# Shaping a nanobody against acetaldehyde dehydrogenase

The target is a protein from Bacilli annotated as acetaldehyde dehydrogenase, possibly a single domain of it.

Target sequence: MEKVIATEAATKLIQQLQSVHGELIFVHSEGCCDGTSPICMTKGDFYLGSRDEQIGEVVGVPYFMHNSNFSYWQHLQIIIDVSDGMGNSFSLESTENKSFIIRAKAL

Starting nanobody (VHH): QLQLVESGGGLVQAGGSMRLSCAASGTHDRIVMGWHRQAPGKQRELVAKIGKLSNEADDSVKGRFTISRDNTKNTVYLQMNSLKVEDTAVYYCAALGYDPGWRLYWGQGTQVTVSS

Modelled complex:
């Protein structure tokens, strides 16, 4: 079972963003009030460091998570889905009036 | 913990200009920063962001709003020109930074009111 997967809707949106923006990256983000969300940006616009590890890949897009989050997620599958309506993040899909969201499933 | 302090809001007439400032405090040197706004009864929306290589403004404000960064002060600015009544909102500074892991941080917000 893959650690990170995408729904059909998320796959289509990722492909659309790739065609417009080129190479993409997902970064796992967490906040107390916004909950957990993936942030999608163009590759090179993130400041990745040695503690950011690629934990999966969807549609050729690497998914990174800071290792401080590993204990919580180590037994969970990450499922990237799409919600209608613009999210409150810096993520590229907001220009399409959509939000990437995370669903979790036990591994 | 990263803290964000906005300043520069207030009352302005339509067609006018205003500059918002956001100072980030903390030990983070890897910060994607930007501005969101929320009008009464509406969802918070991205206005502009500045990352490592690029800066971008949302299409609704493109050409009128410009985001910039002062690298020496860890501060971002939102220059707002040709303001419209529709720009009236609470403007929030936001940052995506490390502490620990990637986290989204919000300022307290600053009111911008554009009168006709």
């Amino acid at each position: 079972m893959e650690k990170v997967i995408a729904t059909e809707a998320a796959t289509k949106l990722i492909q659309q963003l790739q065609s417009v923006h080129g190479e993409l990256i997902f970064v796992h983000s967490e906040g107390c009030c916004d909950g957990t969300s993936p942030i999608c940006m163009t590759k090179g616009d993130f400041y990745l460091g040695s503690r950011d590890e690629q934990i999966g890949e969807v549609v050729g897009v690497p998914y990174f998570m800071h290792n401080s989050n590993f204990s919580y997620w180590q037994h969970l599958q990450i499922i990237i889905d799409v919600s209608d309506g613009m999210g409150n993040s810096f993520s590229l899909e907001s220009t399409e009036n959509k939000s990437f969201i995370i669903r979790a499933k036990a591994l | 913990q990263l803290q964000l302090v906005e300043s520069g809001g207030g009352l302005v007439q339509a067609g006018g200009s205003m500059r918002l400032s956001c100072a980030a405090s903390g030990t983070h040197d890897r910060i994607v920063m930007g501005w969101h706004r929320q009008a009464p009864g509406k969802q918070r929306e991205l206005v502009a962001k500045i990352g490592k290589l690029s800066n971008e403004a949302d299409d609704s404000v493109k050409g009128r709003f410009t985001i910039s960064r002062d690298n020496t002060k860890n501060t971002v600015y939102l220059q707002m020109n040709s303001l419209k009544v529709e720009d009236t909102a609470v403007y929030y500074c936001a940052a995506l930074g490390y502490d620990p892991g990637w986290r989204l941080y919000w300022g307290q917000g600053t009111q911008v009111t554009v009168s006709s």

The site is built largely from target loops, which offer aromatic rings (F46, Y47, F90) and acidic groups (E30, D45), with I39 and D52 on strands. All structures and binding effects here are predictions, and none of these nanobodies has been made or tested.

Numbering is sequential along each chain and follows no antibody scheme. Target residues are marked "target", and all others belong to the nanobody. Each mutant is built from and compared with the reference, the best design so far.

## Around target F90

Q: Binder A94 in CDR3 rests against target F90. What does A94->Y do?

A: It is computed to be unfavorable. The mutant cannot be placed reliably on the target, perhaps because a ring overfills the space a methyl group occupies.

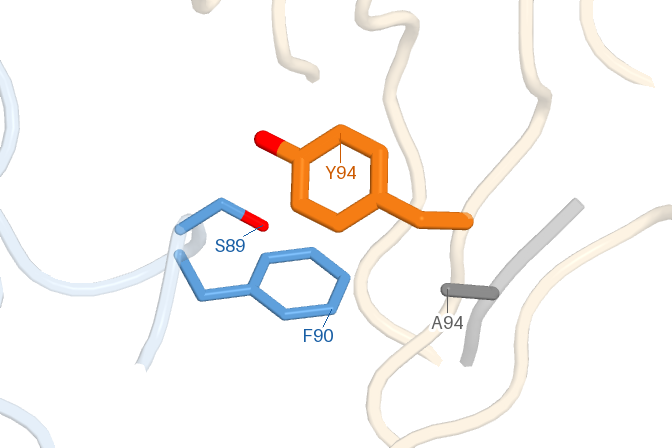
A94->Y beside target S89 and F90, with the old side chain gray, the new one orange and target residues blue. The close-ups each come from a single predicted structure, whose polar contacts are dashed; the discussion ignores those that don't recur across predictions.

Q: L104 in CDR3 also lies against target F90. How does L104->T fare?

A: It performs about the same in silico and is not kept. Threonine retains the contact and hydrogen-bonds to target D34 and N88, possibly offsetting the loss of nonpolar surface.

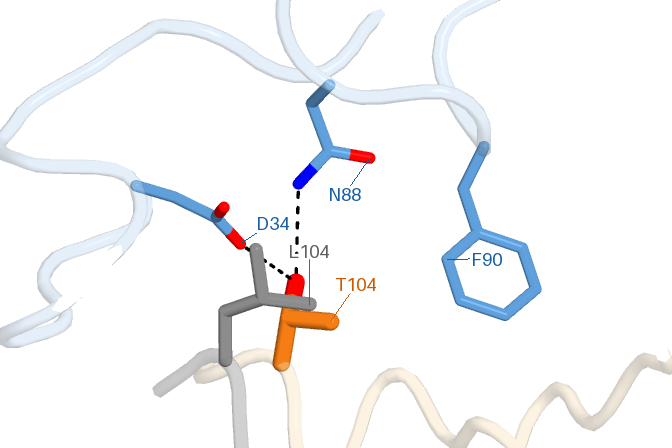
L104->T with target D34, N88 and F90.

Q: M33 in CDR1 grazes target F90, while L96 in CDR3 nestles among target I39, F46 and F90. What about M33->L/L96->Y?

A: The pair underperforms in silico. No dependable binding geometry emerges. Tyrosine may crowd the hydrophobic cluster, though either mutation could be responsible.

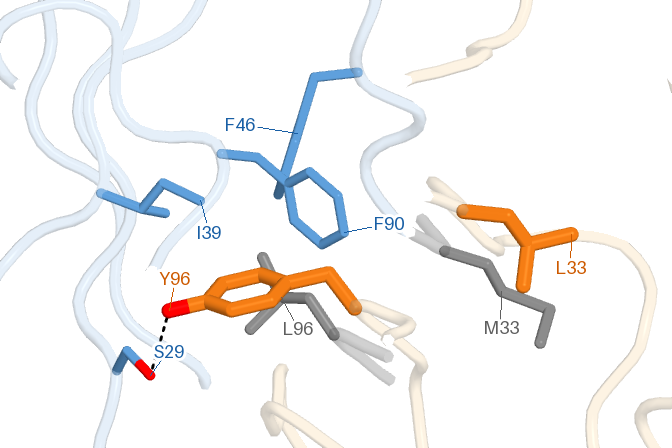
M33->L/L96->Y with target I39, F46 and F90.

Q: G34 in CDR1 scarcely reaches target F90. What follows from G34->M?

A: The change is computed to be roughly neutral, so the reference stays. Methionine meets target F90 while binder H36 loses its contact with that ring, which suggests an even trade.

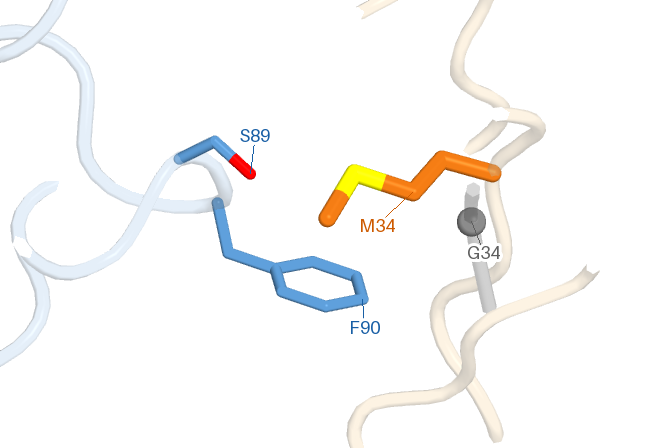
G34->M near target S89 and F90.

Q: G34 sits near target F90, K49 in CDR2 contacts that residue and hydrogen-bonds to its backbone, and R103 in CDR3 touches target E30. How does G34->M/K49->Y/R103->Q compare?

A: It is computed to be strongly unfavorable, and its placement is uncertain. Since G34->M alone is neutral, the cost probably comes from the other mutations or from the combination.

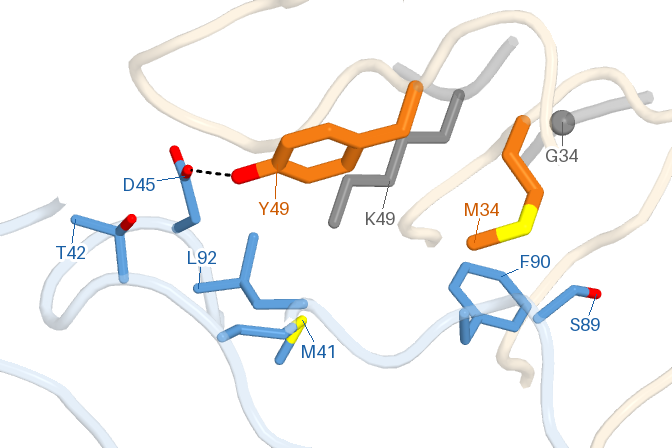
G34->M and K49->Y with target M41, D45 and F90.

## CDR1, CDR2 and the target's G44 to Y47 loop

Q: In CDR2, G51 skims target D45 and Y47, while K52 lies against both and hydrogen-bonds to target D45 through its backbone. What does G51->E/K52->D do?

A: This mutant underperforms in silico and finds no reliable pose. Two new carboxylates near the acidic target D45 plausibly cause repulsion.

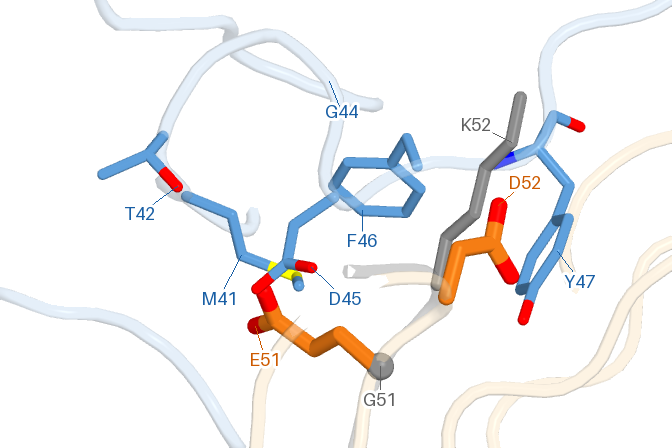
G51->E/K52->D laid onto the earlier design's pose, with target D45 and Y47.

Q: L53 touches target G44, both L53 and S54 hydrogen-bond to target D45, and L96 meets target I39, F46 and F90. What comes of L53->Y/S54->D/L96->V?

A: The set is computed to be unfavorable, with no trustworthy pose to inspect. An acid beside target D45 and a shorter side chain at 96 are both possible causes.

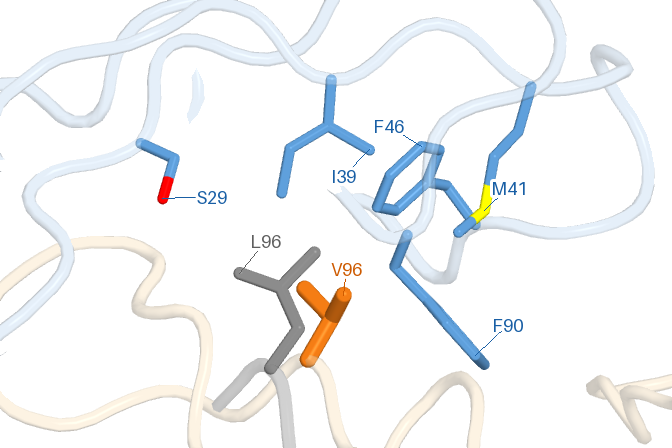
L96->V with target I39, F46 and F90.

Q: I31 in CDR1 makes only glancing contact with target Y47. How does I31->Y fare?

A: It outperforms the reference in silico and is carried forward. The tyrosine itself still hardly meets the target, but V32 now contacts target Y47 and the W102 backbone hydrogen-bonds to target S29. The benefit may be indirect, through loop shape.

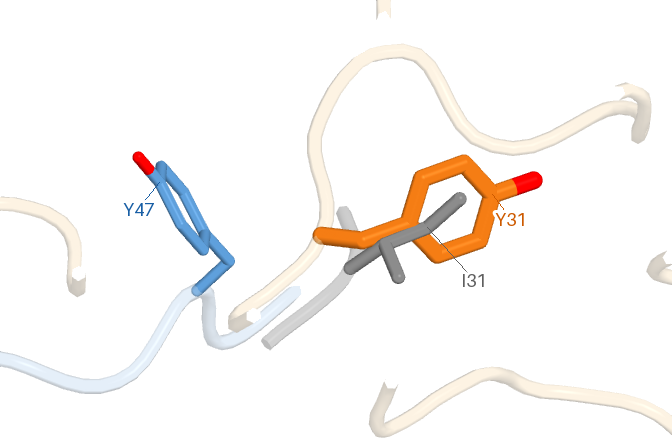
I31->Y near target Y47.

## CDR3 and the surface it covers

Q: A95 in CDR3 only brushes target F90. What happens with A95->Y?

A: It underperforms by a wide margin in silico. Tyrosine engages the target no further, and V32 loses target Y47. The added bulk may disturb the nanobody's own packing.

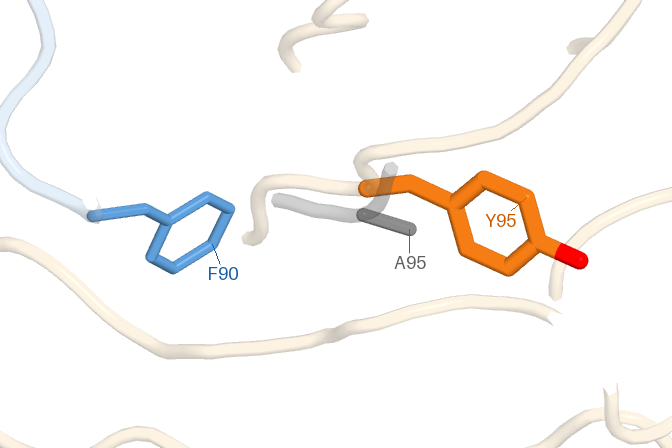
A95->Y near target F90.

Q: R30 in CDR1 leans on target Y47. W102 in CDR3 contacts target V27, F46, Y47 and D52 and hydrogen-bonds to target S29, E30 and D52. What about R30->F/W102->N?

A: The result is computed to be highly unfavorable. F30 holds no lasting contact. N102 stays by target V27, H28 and S29 but gives up the aromatic residues and target D52. Binder Y31 picks up those partners, apparently without making up for the combined losses.

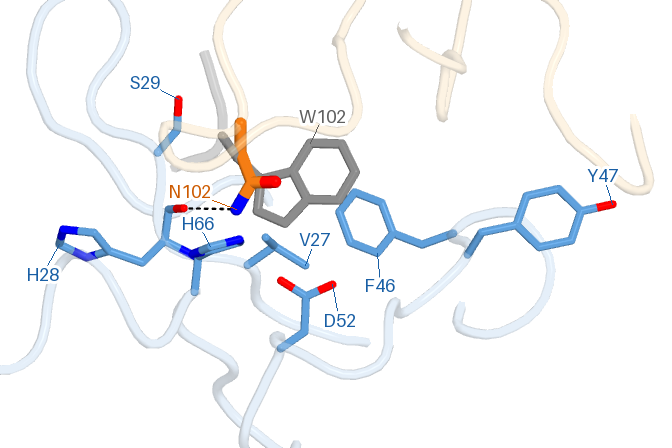
W102->N with target V27, H28, S29, F46, Y47 and D52.

Q: The backbone of G101 hydrogen-bonds to target S68. What does G101->D do?

A: It is computed to be favorable and joins the reference. D101 rests against target E30 and makes backbone hydrogen bonds to target S29 and E30, while P100 meets target H66. Since these bonds use the main chain, the gain may reflect a better-seated loop more than the new charge.

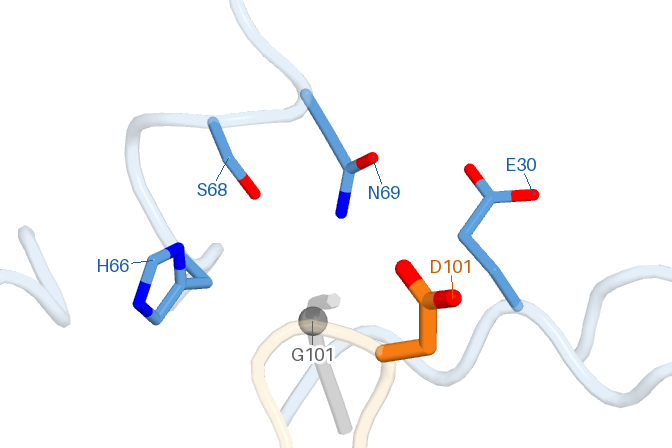
G101->D with target E30, H66 and S68.

## Between target D45 and F90

Q: K52 lies along target D45 and Y47, its backbone bonded to the former. How does K52->R compare?

A: Arginine underperforms in silico. It keeps those contacts and adds a hydrogen bond to the backbone of target G44, but framework R69 loses its bond to target Y47. The larger charged group may unsettle its neighbors.

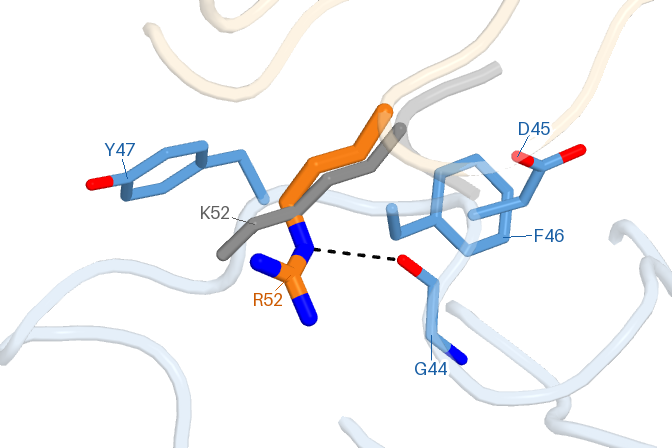
K52->R with target G44, D45 and Y47.

Q: L53 contacts target G44 and D45, L96 contacts target I39, F46 and F90, and L104 contacts target F90. What follows from L53->G/L96->Q/L104->I?

A: Together they are computed to be unfavorable. I104 keeps its partner, but G53 nearly lets go and Q96 loses target F46. Binder E56 also comes close to the like-charged target D45. Thinner packing and repulsion may both contribute.

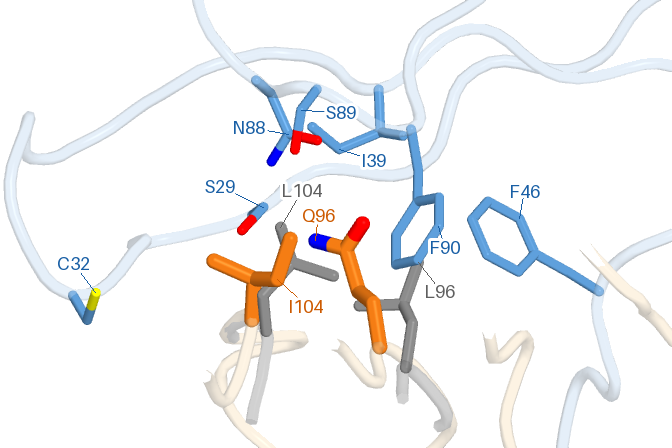
L96->Q and L104->I with target I39, F46 and F90.

Q: S54 hydrogen-bonds to target D45 through both backbone and side chain, and L104 sits against target F90. What about S54->T/L104->T?

A: This mutant outperforms in silico and becomes the reference. T54 keeps both bonds and adds packing against target D45, while T104 retains target F90 and bonds to target N88. Threonine's pairing of hydroxyl and methyl seems to suit both spots. L104->T alone is neutral on an earlier reference, so the gain may need T54 or the intervening changes.

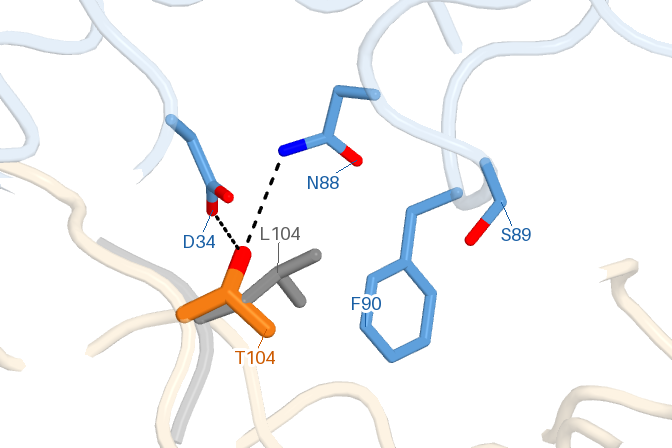
L104->T with target D34, N88 and F90.

Q: A95 remains in marginal contact with target F90. What does A95->Y do on this reference?

A: It is again computed to be strongly unfavorable. Tyrosine stays at the fringe, and R103 gains a contact with target G31. These contacts do not explain the drop, so internal crowding remains a guess.

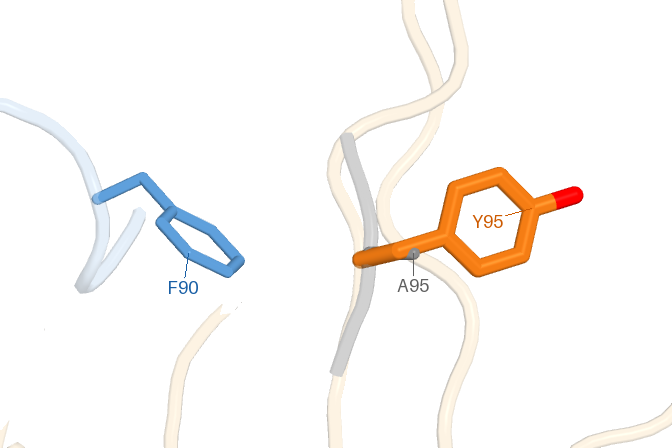
A95->Y beside target F90.

## The loops around target Y47 and D52

Q: G51 lightly touches target D45 and Y47, L53 contacts target G44 and D45, and Y98 in CDR3 now has no steady partner. How does G51->A/L53->V/Y98->S fare?

A: The combination is computed to be favorable, and all three mutations are kept. A51 settles against target D45, V53 preserves leucine's contacts, and S98 hydrogen-bonds to target D52. Framework Q43 also reaches target M86. Small side chains may fit closely here, but no single mutation can be credited.

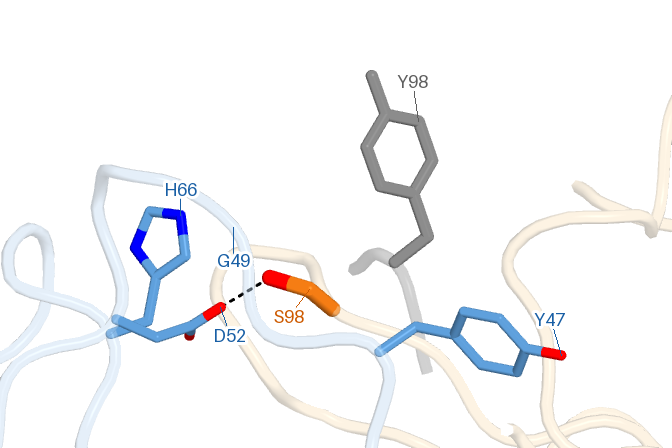
Y98->S with target Y47, D52 and H66.

Q: R30 contacts target Y47 and bonds to the backbone of target L48, L96 meets target I39, F46 and F90, and D101 pairs with target E30. What comes of R30->L/L96->V/D101->E?

A: In silico, it underperforms severely. E101 preserves the contacts of aspartate, but L30 disengages, V96 loses target F46, and K52 loses its backbone pairing with target D45. These losses are the likelier cause.

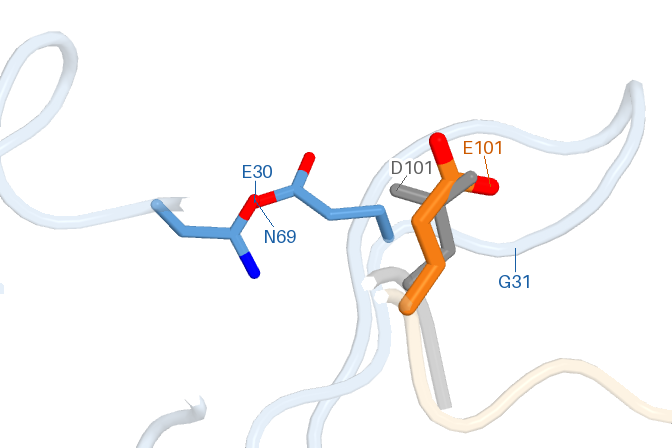
D101->E with target E30, G31 and N69.

Q: R30 holds target Y47 and L48, L96 sits in the same hydrophobic cluster, and D99 in CDR3 grazes target H66. What does R30->G/L96->T/D99->L do?

A: It is computed to be unfavorable. G30 hardly reaches target Y47, T96 loses target F46, and L99 remains peripheral. Shortening the side chains at 30 and 96 probably removes useful packing.

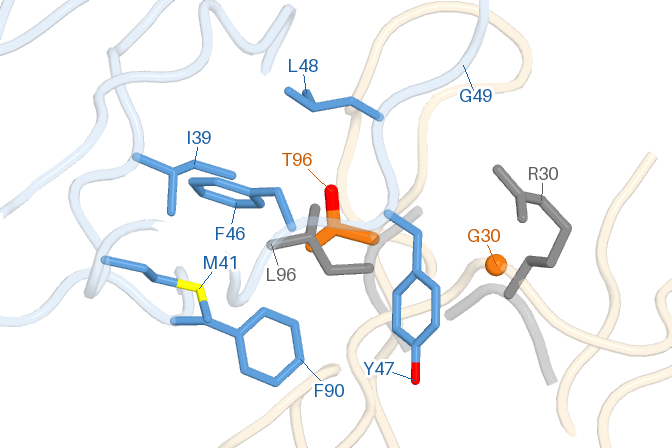
R30->G and L96->T with target I39, F46, Y47 and F90.

Q: S98 hydrogen-bonds to target D52, and the P100 backbone to target N69. How does S98->N/P100->T compare?

A: The pair greatly underperforms in silico. Both bonds disappear, leaving N98 just brushing target F46 and Y47 and T100 without a stable partner. Losing proline's rigidity may also loosen the loop.

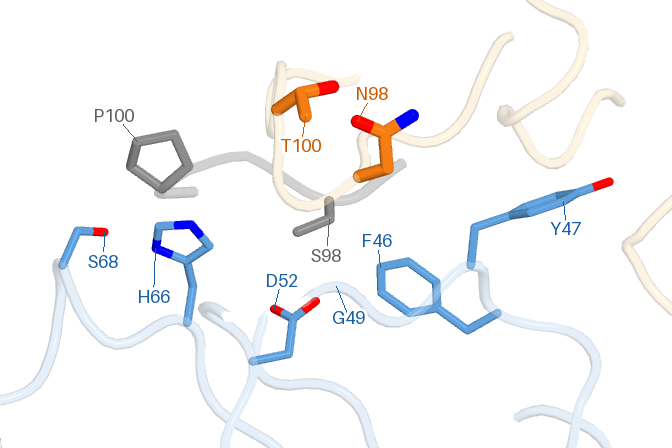
S98->N/P100->T with target F46, Y47, D52 and H66.

## The whole interface

The best design carries I31->Y/G51->A/L53->V/S54->T/Y98->S/G101->D/L104->T. It far outperforms the starting nanobody in silico, and its interface is predicted with confidence.

Final sequence: QLQLVESGGGLVQAGGSMRLSCAASGTHDRYVMGWHRQAPGKQRELVAKIAKVTNEADDSVKGRFTISRDNTKNTVYLQMNSLKVEDTAVYYCAALGSDPDWRTYWGQGTQVTVSS

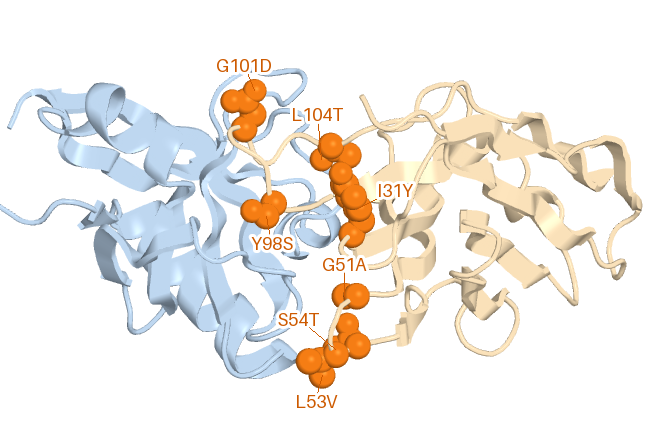
The final complex, with the target pale blue, the binder pale orange and side chains that differ from the start as orange spheres.

Around target F90, the predictions favor a mostly nonpolar collar of V32, H36, L46, A94 and L96, with T104 adding a hydrogen bond to target N88. Leucine at 96 reaches target F46, which valine, threonine and glutamine miss. Every mutant that replaces it underperforms, though each also carries other mutations.

At target D45, they favor lysine at 52, compact A51 and V53, and a hydroxyl at 54, with K49 forming a modelled salt bridge. In CDR1, they favor arginine at 30 against target Y47 and tyrosine at 31 as apparent indirect support. In CDR3, they favor serine at 98 for target D52, proline at 100, aspartate at 101 paired with the backbone of target E30, and a broad tryptophan at 102 spanning target V27, F46 and D52.

The predictions argue against tyrosine at 94 or 95 and arginine at 52. On the weaker evidence of combined mutations, they also discourage placing acids in CDR2 beside target D45 and giving up the contacts of R30, L96, S98, P100 or W102.